The target is an MmcQ/YjbR family DNA-binding protein from Pseudonocardia.

Target sequence: MAVIEDVRPLGAGLERSYQVYVRGRLKFRVKQIVYVAFSLDESVMGFAFPKEERAALVASEPHKFQMPSASDMRFNWVHADLAALDPTEARELVVDAWRMVVPKKLCRAYNLTHPNGPG

Starting nanobody, numbered sequentially along its chain: QVQLVETGGGLVQAGGSLRLSCAASGSLSSVDDMGWFRQAPGKEREFVATITWSDGNAYYADSVKGRFTISRDNGKNMVYLQMHSLKPEDTAIYYCAARRRGQRYWSPPSAYWGQGTQVTVSS

Computed backbone of the complex, before any changes:
């Protein structure tokens, strides 16, 4: 069972990543791109995910993942219920979302220093 | 390395049926699941159906539920897509894909892809 505290450190710890609050909601950004965002009650994590593949993800694991809101359907975005994830899975999703918004050189550098993933 | 070859595409009238086959070869021990995706001209590729290689659990896009059935034959390294009640909007290139063990994504390098087979449904 994951909680926001299992992933919060990554929002500031990943290279070029920083945290902001927008109307009380925590977001992780690289430059001006939001790649993770949390619901106000911190139970739902929105994260960058390829829009061509999210229907397959949701179909196979509907207890963990949900389609985004109608206004977000055009973006590379999907939702997860944090309580349905384990902490390792939640961290992996955050790192994968970050990989979508940084250059490949940073992804390779991260892999060299984290051969077993984010922990 | 896994290689995938799709067959069974063609032209069919609306309401008709087709069965697509995907022959897989190579190191299938590293594959968790297989599936079918499709792409119509001018549209993004979309999920159609996936099947877990080990237990045979199948998952479908809403647009094809009740009309399409995915199945596999582990002994022959085959995956099938049985399509019934075909509609003109099912017209697309259908791709077979095999997702590597432990991967969450279907894009390369996380999955292997076939060349595709054309399905055309005429009204």
């Amino acid at each position: 069972m994951a909680v926001i505290e299992d992933v919060r450190p990554l929002g500031a710890g990943l290279e070029r990543s920083y945290q902001v609050y927008v109307r009380g909601r925590l977001k992780f950004r690289v430059k001006q791109i939001v790649y993770v965002a949390f619901s106000l009650d911190e139970s739902v994590m929105g994260f960058a995910f390829p829009k061509e593949e999210r229907a397959a993800l949701v179909a196979s694991e509907p207890h963990k993942f949900q389609m985004p809101s109608a206004s977000d359907m055009r973006f590379n975005w999907v939702h997860a219920d944090l309580a349905a994830l384990d902490p390792t899975e939640a961290r992996e999703l955050v790192v994968d979302a970050w990989r979508m918004v940084v250059p490949k050189k940073l992804c390779r550098a991260y892999n060299l220093t984290h051969p077993n993933g984010p922990g | 390395q896994v290689q995938l070859v799709e067959t069974g595409g063609g032209l069919v009238q609306a309401g008709g049926s087709l069965r697509l086959s995907c022959a897989a070869s190579g190191s299938l021990s590293s594959v968790d699941d297989m599936g079918w995706f499709r792409q119509a001209p001018g549209k993004e590729r979309e999920f159609v159906a996936t099947i877990t290689w080990s237990d045979g659990n199948a998952y479908y896009a809403d647009s094809v539920k009740g009309r399409f059935t995915i199945s596999r034959d582990n002994g022959k390294n085959m995956v099938y897509l049985q399509m019934h009640s075909l509609k003109p909007e099912d017209t697309a290139i259908y791709y077979c894909a095999a997702r590597r063990r432990g991967q969450r994504y279907w894009s390369p390098p996380s999955a292997y892809w076939g060349q595709g087979t054309q399905v055309t449904v005429s009204s």

Every structure and binding effect we discuss is a computational prediction, with no laboratory measurement behind it.

## Design 1: Gly105

Assuming the binder acquires tyrosine 105 to glycine, the complex is predicted to be far less stable. In the starting design, our first template, Tyr105 sits in the CDR3 loop and rests against the target's Phe49, Pro50 and Asp96. With glycine, no reliable binding arrangement emerges. Removing the side chain probably costs that packing and loosens the loop, so we keep tyrosine.

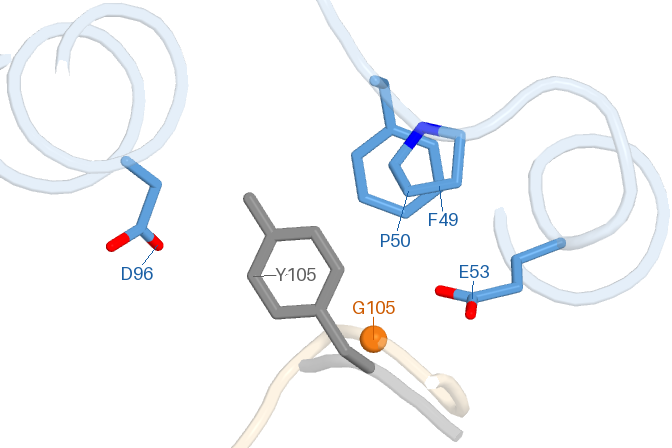
Tyrosine 105 to glycine, with the old side chain in gray, the new residue in orange, and target Phe49, Pro50, Glu53 and Asp96 in blue. The close-ups each come from a single predicted structure, whose polar contacts are dashed; the text goes by what most predictions agree on, which may be fewer bonds.

## Design 2: Phe105

Mutating tyrosine 105 to phenylalanine is expected to make binding weaker. The ring still meets target Phe49 and Pro50, but trades Asp96 for Met100, while binder Arg104 loses touch with Phe49. Only a hydroxyl has gone, which suggests that a polar tip is useful here. The template stands.

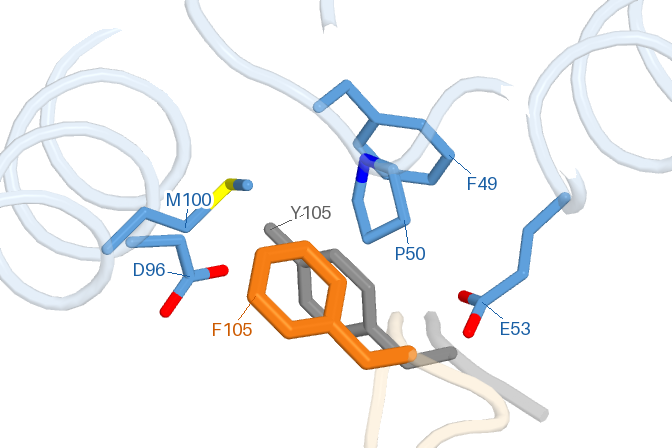
Tyrosine 105 to phenylalanine, with target Phe49, Pro50, Asp96 and Met100.

## Design 3: Thr107

Against the template, serine 107 to threonine loses heavily on predicted binding. Ser107, also in CDR3, makes a backbone hydrogen bond to target Glu53. Threonine keeps that bond and adds another to the same glutamate, so the contacts don't explain the loss. Perhaps the loop accommodates the extra methyl group poorly. Serine stays.

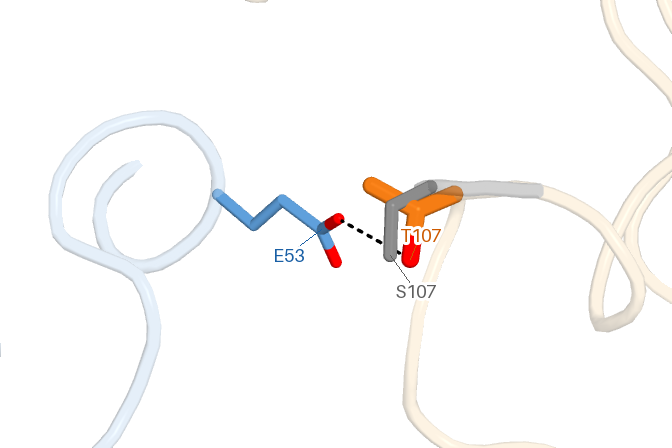
Serine 107 to threonine, with target Glu53.

## Design 4: Leu107

For modelled binding to the target, serine 107 to leucine is very harmful. Where serine has its backbone bond to target Glu53, the leucine variant cannot be placed with any certainty. A bulky hydrocarbon may fit badly this close to a charged group, and we leave it behind.

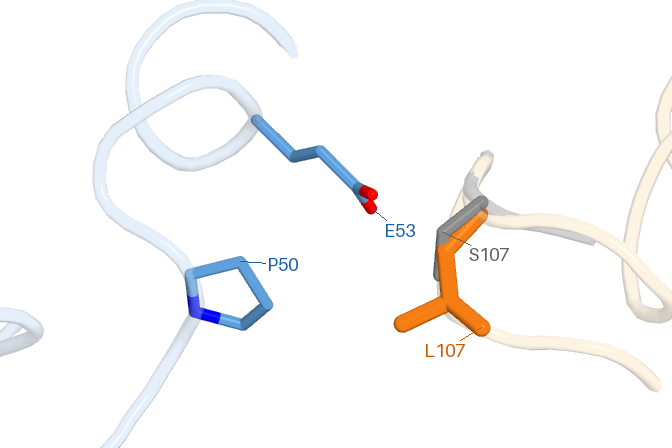
Serine 107 to leucine, laid onto the template's pose, with target Pro50 and Glu53.

## Design 5: Ile105

The mutation is tyrosine 105 to isoleucine, and the prediction is much weaker binding than the template's. Tyrosine's packing against target Phe49, Pro50 and Asp96 gives way to an uncertain complex. Being hydrophobic is apparently not enough here. Isoleucine branches right next to the backbone and may lack the shape or reach for this surface, so the template is unchanged.

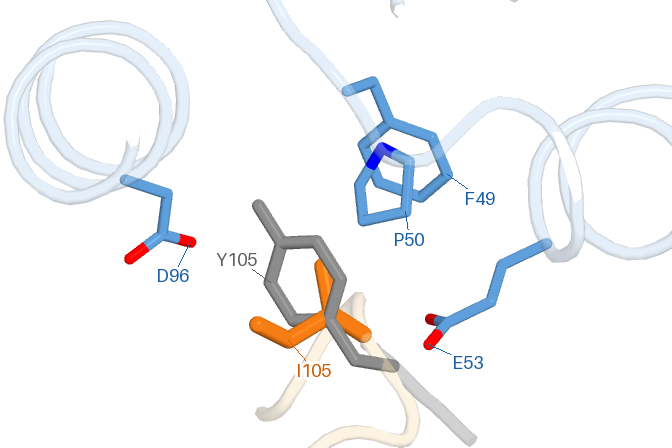
Tyrosine 105 to isoleucine, with target Phe49, Pro50, Glu53 and Asp96.

## Design 6: Lys59

If the binder takes on tyrosine 59 to lysine, the computed complex is far less stable. We are now in CDR2, where Tyr59 lies against Ala59 and Ser60 on a target helix. With lysine, the binder finds no dependable fit. Those small residues plausibly offer a good bed for a flat ring, but no partner for a positive charge. We retain Tyr59.

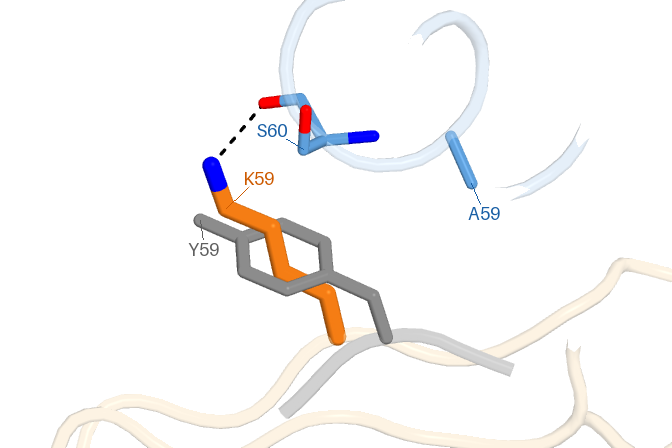
Tyrosine 59 to lysine, with target Ala59 and Ser60.

## Design 7: Pro104

Changing arginine 104 to proline is expected to make binding much weaker. This CDR3 arginine leans on target Phe49 and Leu93 and forms salt bridges with Glu92 and Asp96. The proline variant has no well-defined position on the target. Proline removes both charge and reach, and it constrains the backbone; any of these could contribute. The mutation is dropped.

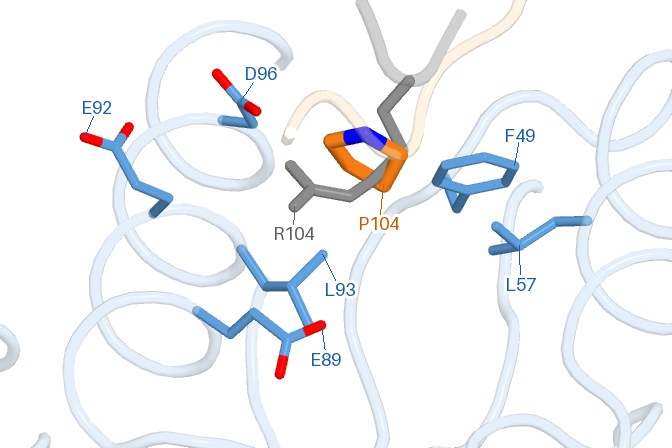
Arginine 104 to proline, with target Phe49, Glu92, Leu93 and Asp96.

## Design 8: Gln105

Against the template, tyrosine 105 to glutamine wins on predicted binding. Glutamine preserves the packing against target Phe49 and Pro50, although its predecessor's contact with Asp96 goes, as does the one between binder Arg104 and target Phe49.

Recall that phenylalanine gives up those same contacts and fares worse, so their loss alone can't explain the gain. A reasonable reading is that this position favors a side chain long enough to pack and polar at its end. The Gln105 design becomes the template.

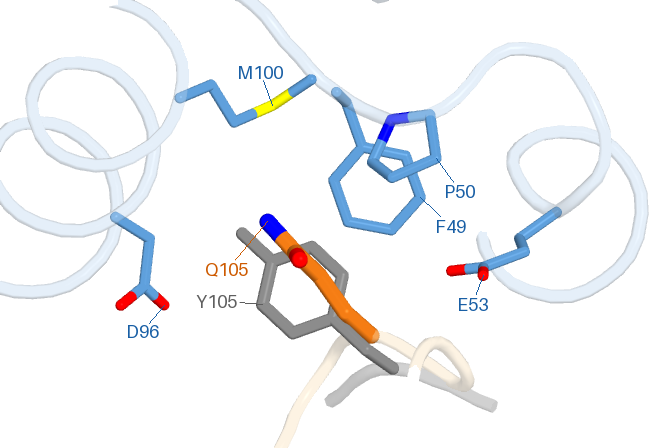
Tyrosine 105 to glutamine, with target Phe49, Pro50, Asp96 and Met100.

## Design 9: Phe106

For predicted binding, tryptophan 106 to phenylalanine is severely damaging. Trp106, in CDR3, holds target Glu53 through both a backbone hydrogen bond and packing. With phenylalanine, no trustworthy interface appears. The backbone atoms are still available, so we can infer that the larger indole ring helps hold them in place. Tryptophan stays.

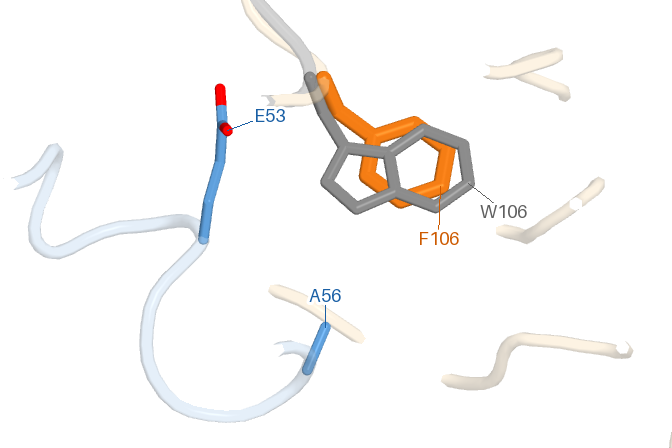
Tryptophan 106 to phenylalanine, with target Glu53 and Ala56.

## Design 10: Met105

Here the mutation is glutamine 105 to methionine, and the computed verdict is weaker binding than the template's. Methionine keeps glutamine's contacts with target Phe49 and Pro50 and adds Asp96 and Met100, so touching more of the target is no guarantee. The side chains are similar in length, which again points to the polar end as the useful feature. We continue with Gln105.

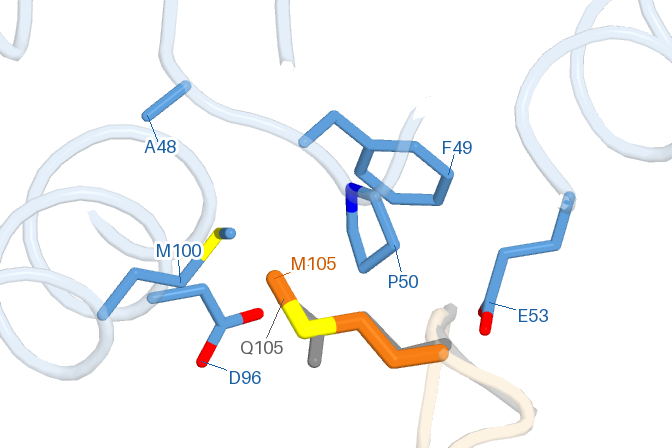
Glutamine 105 to methionine, with target Phe49, Pro50, Asp96 and Met100.

## Design 11: Asn33

Assuming the binder acquires aspartate 33 to asparagine, the complex is predicted to be about as stable as before. Neither residue at this CDR1 position makes lasting contact with the target, which may be why removing the charge matters so little. Binder Arg104 picks up a contact with target Leu57, to no clear benefit. The template keeps Asp33.

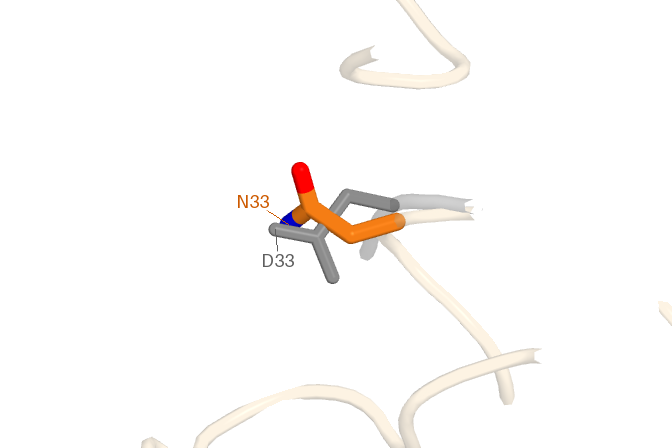
Aspartate 33 to asparagine, with no target residue near enough to be drawn.

## Design 12: Asn104

Mutating arginine 104 to asparagine is expected to weaken binding sharply. In the current template, Arg104 forms salt bridges with target Glu89 and Glu92 and rests on Leu93. Asparagine leaves the binder's placement unresolved. It is short and neutral, so it cannot replace those salt bridges and probably falls short of the leucine too. We set it aside.

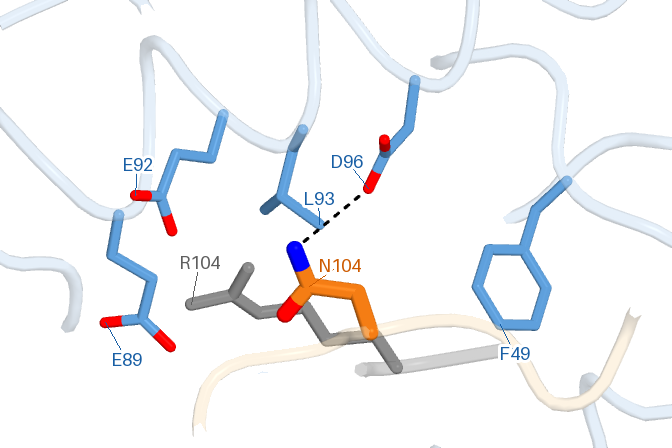
Arginine 104 to asparagine, with target Glu89, Glu92 and Leu93.

## Design 13: Lys104

Against the template, arginine 104 to lysine comes out ahead on predicted binding. Lysine keeps the salt bridge to target Glu89 and the contact with Leu93, exchanges the Glu92 bridge for one with Glu61, and adds packing against Leu57 and Glu89. It also comes near the like charge of target Lys64, apparently a tolerable cost.

The slimmer side chain may settle better between the leucines while still delivering its charge to the glutamates. The template now carries both Lys104 and Gln105.

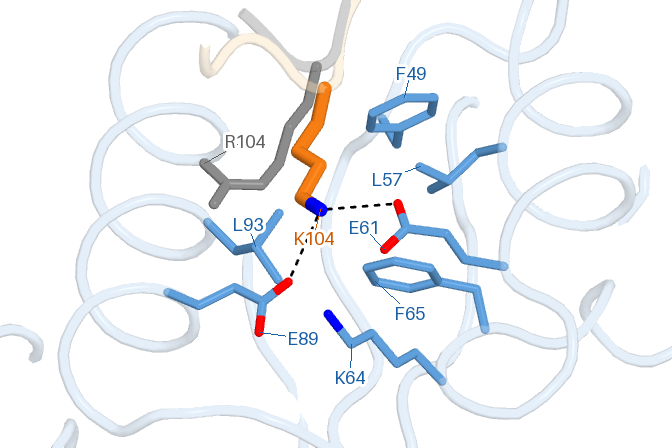
Arginine 104 to lysine, with target Leu57, Glu61, Lys64, Glu89 and Leu93.

## Design 14: His106

For modelled binding, tryptophan 106 to histidine does great harm. The template's backbone bond and packing at target Glu53 give way to a complex too uncertain to interpret. Histidine, like tryptophan, offers a ring nitrogen, but that seems no substitute for the indole's size. We keep Trp106.

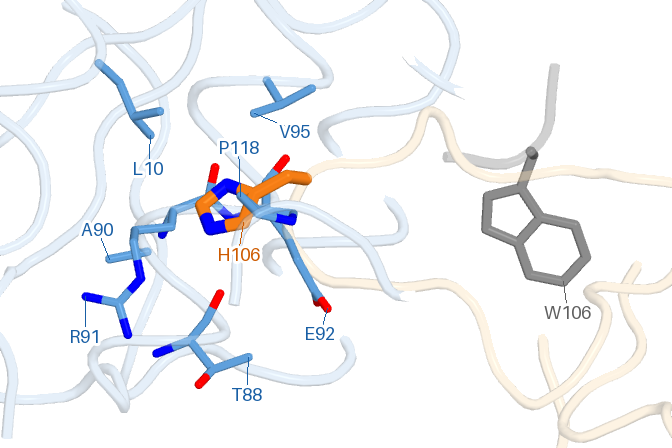
Tryptophan 106 to histidine, laid onto the template's pose, with target residues including Leu10, Thr88, Arg91 and Glu92.

## Design 15: Tyr107

The mutation is serine 107 to tyrosine, and the prediction is binding far below the template's. Both residues make the backbone hydrogen bond to target Glu53, so the contacts leave this result unexplained. A preference for a small residue would fit what we see with threonine and leucine. Serine remains.

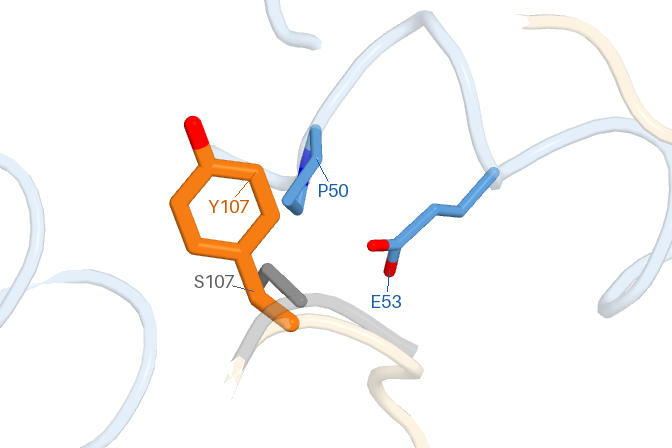
Serine 107 to tyrosine, with target Pro50 and Glu53.

## Design 16: Asn106

If the binder takes on tryptophan 106 to asparagine, the computed complex is much less stable. Tryptophan's hold on target Glu53 has no convincing counterpart, as the variant never docks reliably. Phenylalanine, histidine and asparagine differ widely in polarity, yet all are smaller than tryptophan, suggesting that its broad surface is what counts. The template holds.

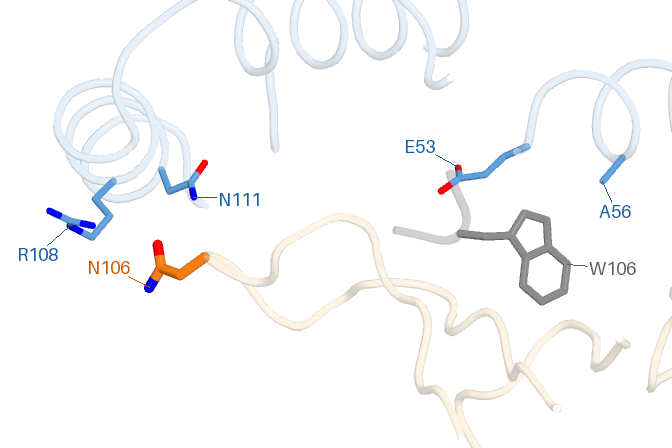
Tryptophan 106 to asparagine, laid onto the template's pose, with target Glu53, Ala56, Arg108 and Asn111.

## Design 17: Asp107

Changing serine 107 to aspartate is expected to make binding far weaker. Serine makes its backbone bond to target Glu53, whereas aspartate yields no credible bound arrangement. It would bring a negative charge close to that glutamate, so repulsion may add to the cost of a larger side chain. We stay with serine.

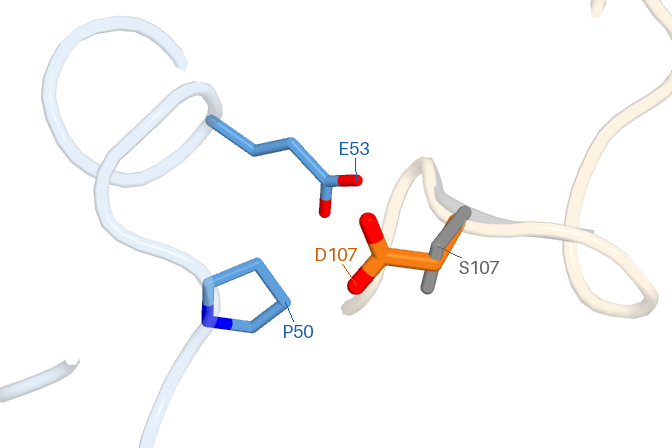
Serine 107 to aspartate, laid onto the template's pose, with target Pro50 and Glu53.

## Design 18: Glu107

Against the template, serine 107 to glutamate loses by a wide margin on predicted binding. The binder's position is again in doubt, and with it the backbone bond to target Glu53. Like charges may repel, but neutral replacements also fare badly here, so size is the more general explanation. Ser107 is retained.

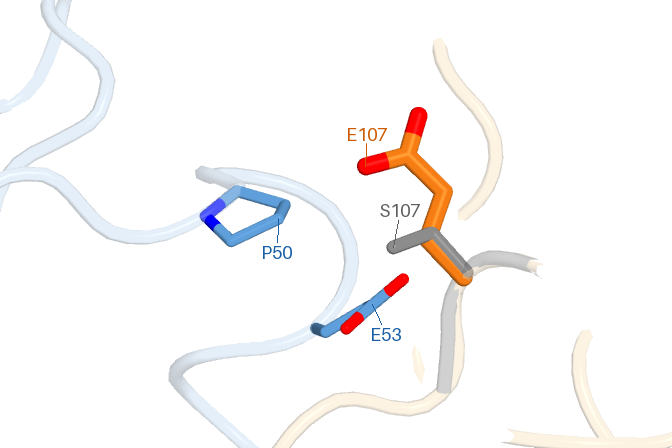
Serine 107 to glutamate, with target Pro50 and Glu53.

## What the predictions favor

The best design overall carries tyrosine 105 to glutamine and arginine 104 to lysine. It is predicted to bind far better than the starting nanobody, and its interface is modelled with confidence.

Final sequence: QVQLVETGGGLVQAGGSLRLSCAASGSLSSVDDMGWFRQAPGKEREFVATITWSDGNAYYADSVKGRFTISRDNGKNMVYLQMHSLKPEDTAIYYCAARRRGQKQWSPPSAYWGQGTQVTVSS

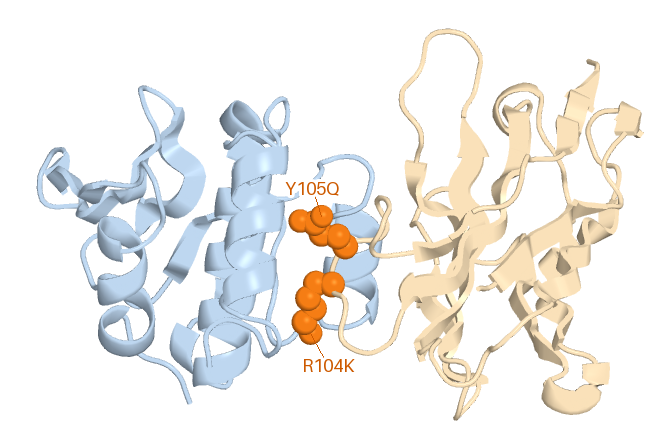
The whole final complex, with the target in pale blue, the binder in pale orange, and binder Lys104 and Gln105 as orange spheres.

So what does this target want? In the models, the nanobody's framework supplies part of the grip. Binder Glu44 forms a salt bridge with target Lys51 while lying against the like-charged Glu52, binder Arg45 pairs with target Glu53, and binder Phe47 covers target Ala55, Ala56 and Ala59. These positions are never varied, so their preferences remain open. In CDR2, the ring of Tyr59 is strongly favored over lysine against the target helix.

The clearest lessons lie in CDR3. At binder position 104, the predictions favor a long, positive side chain, lysine above arginine, that passes the target's leucines to reach its glutamates. At 105, they favor one that packs against target Phe49 and Pro50 and ends in a polar group, with glutamine the best of those tried. Around target Glu53, they favor a large tryptophan at 106 beside a small serine at 107, each making a backbone hydrogen bond.

They argue against proline or a short, neutral residue at 104, glycine or a nonpolar side chain at 105, anything smaller than tryptophan at 106, and bulkier or acidic residues at 107, even when a replacement adds a contact.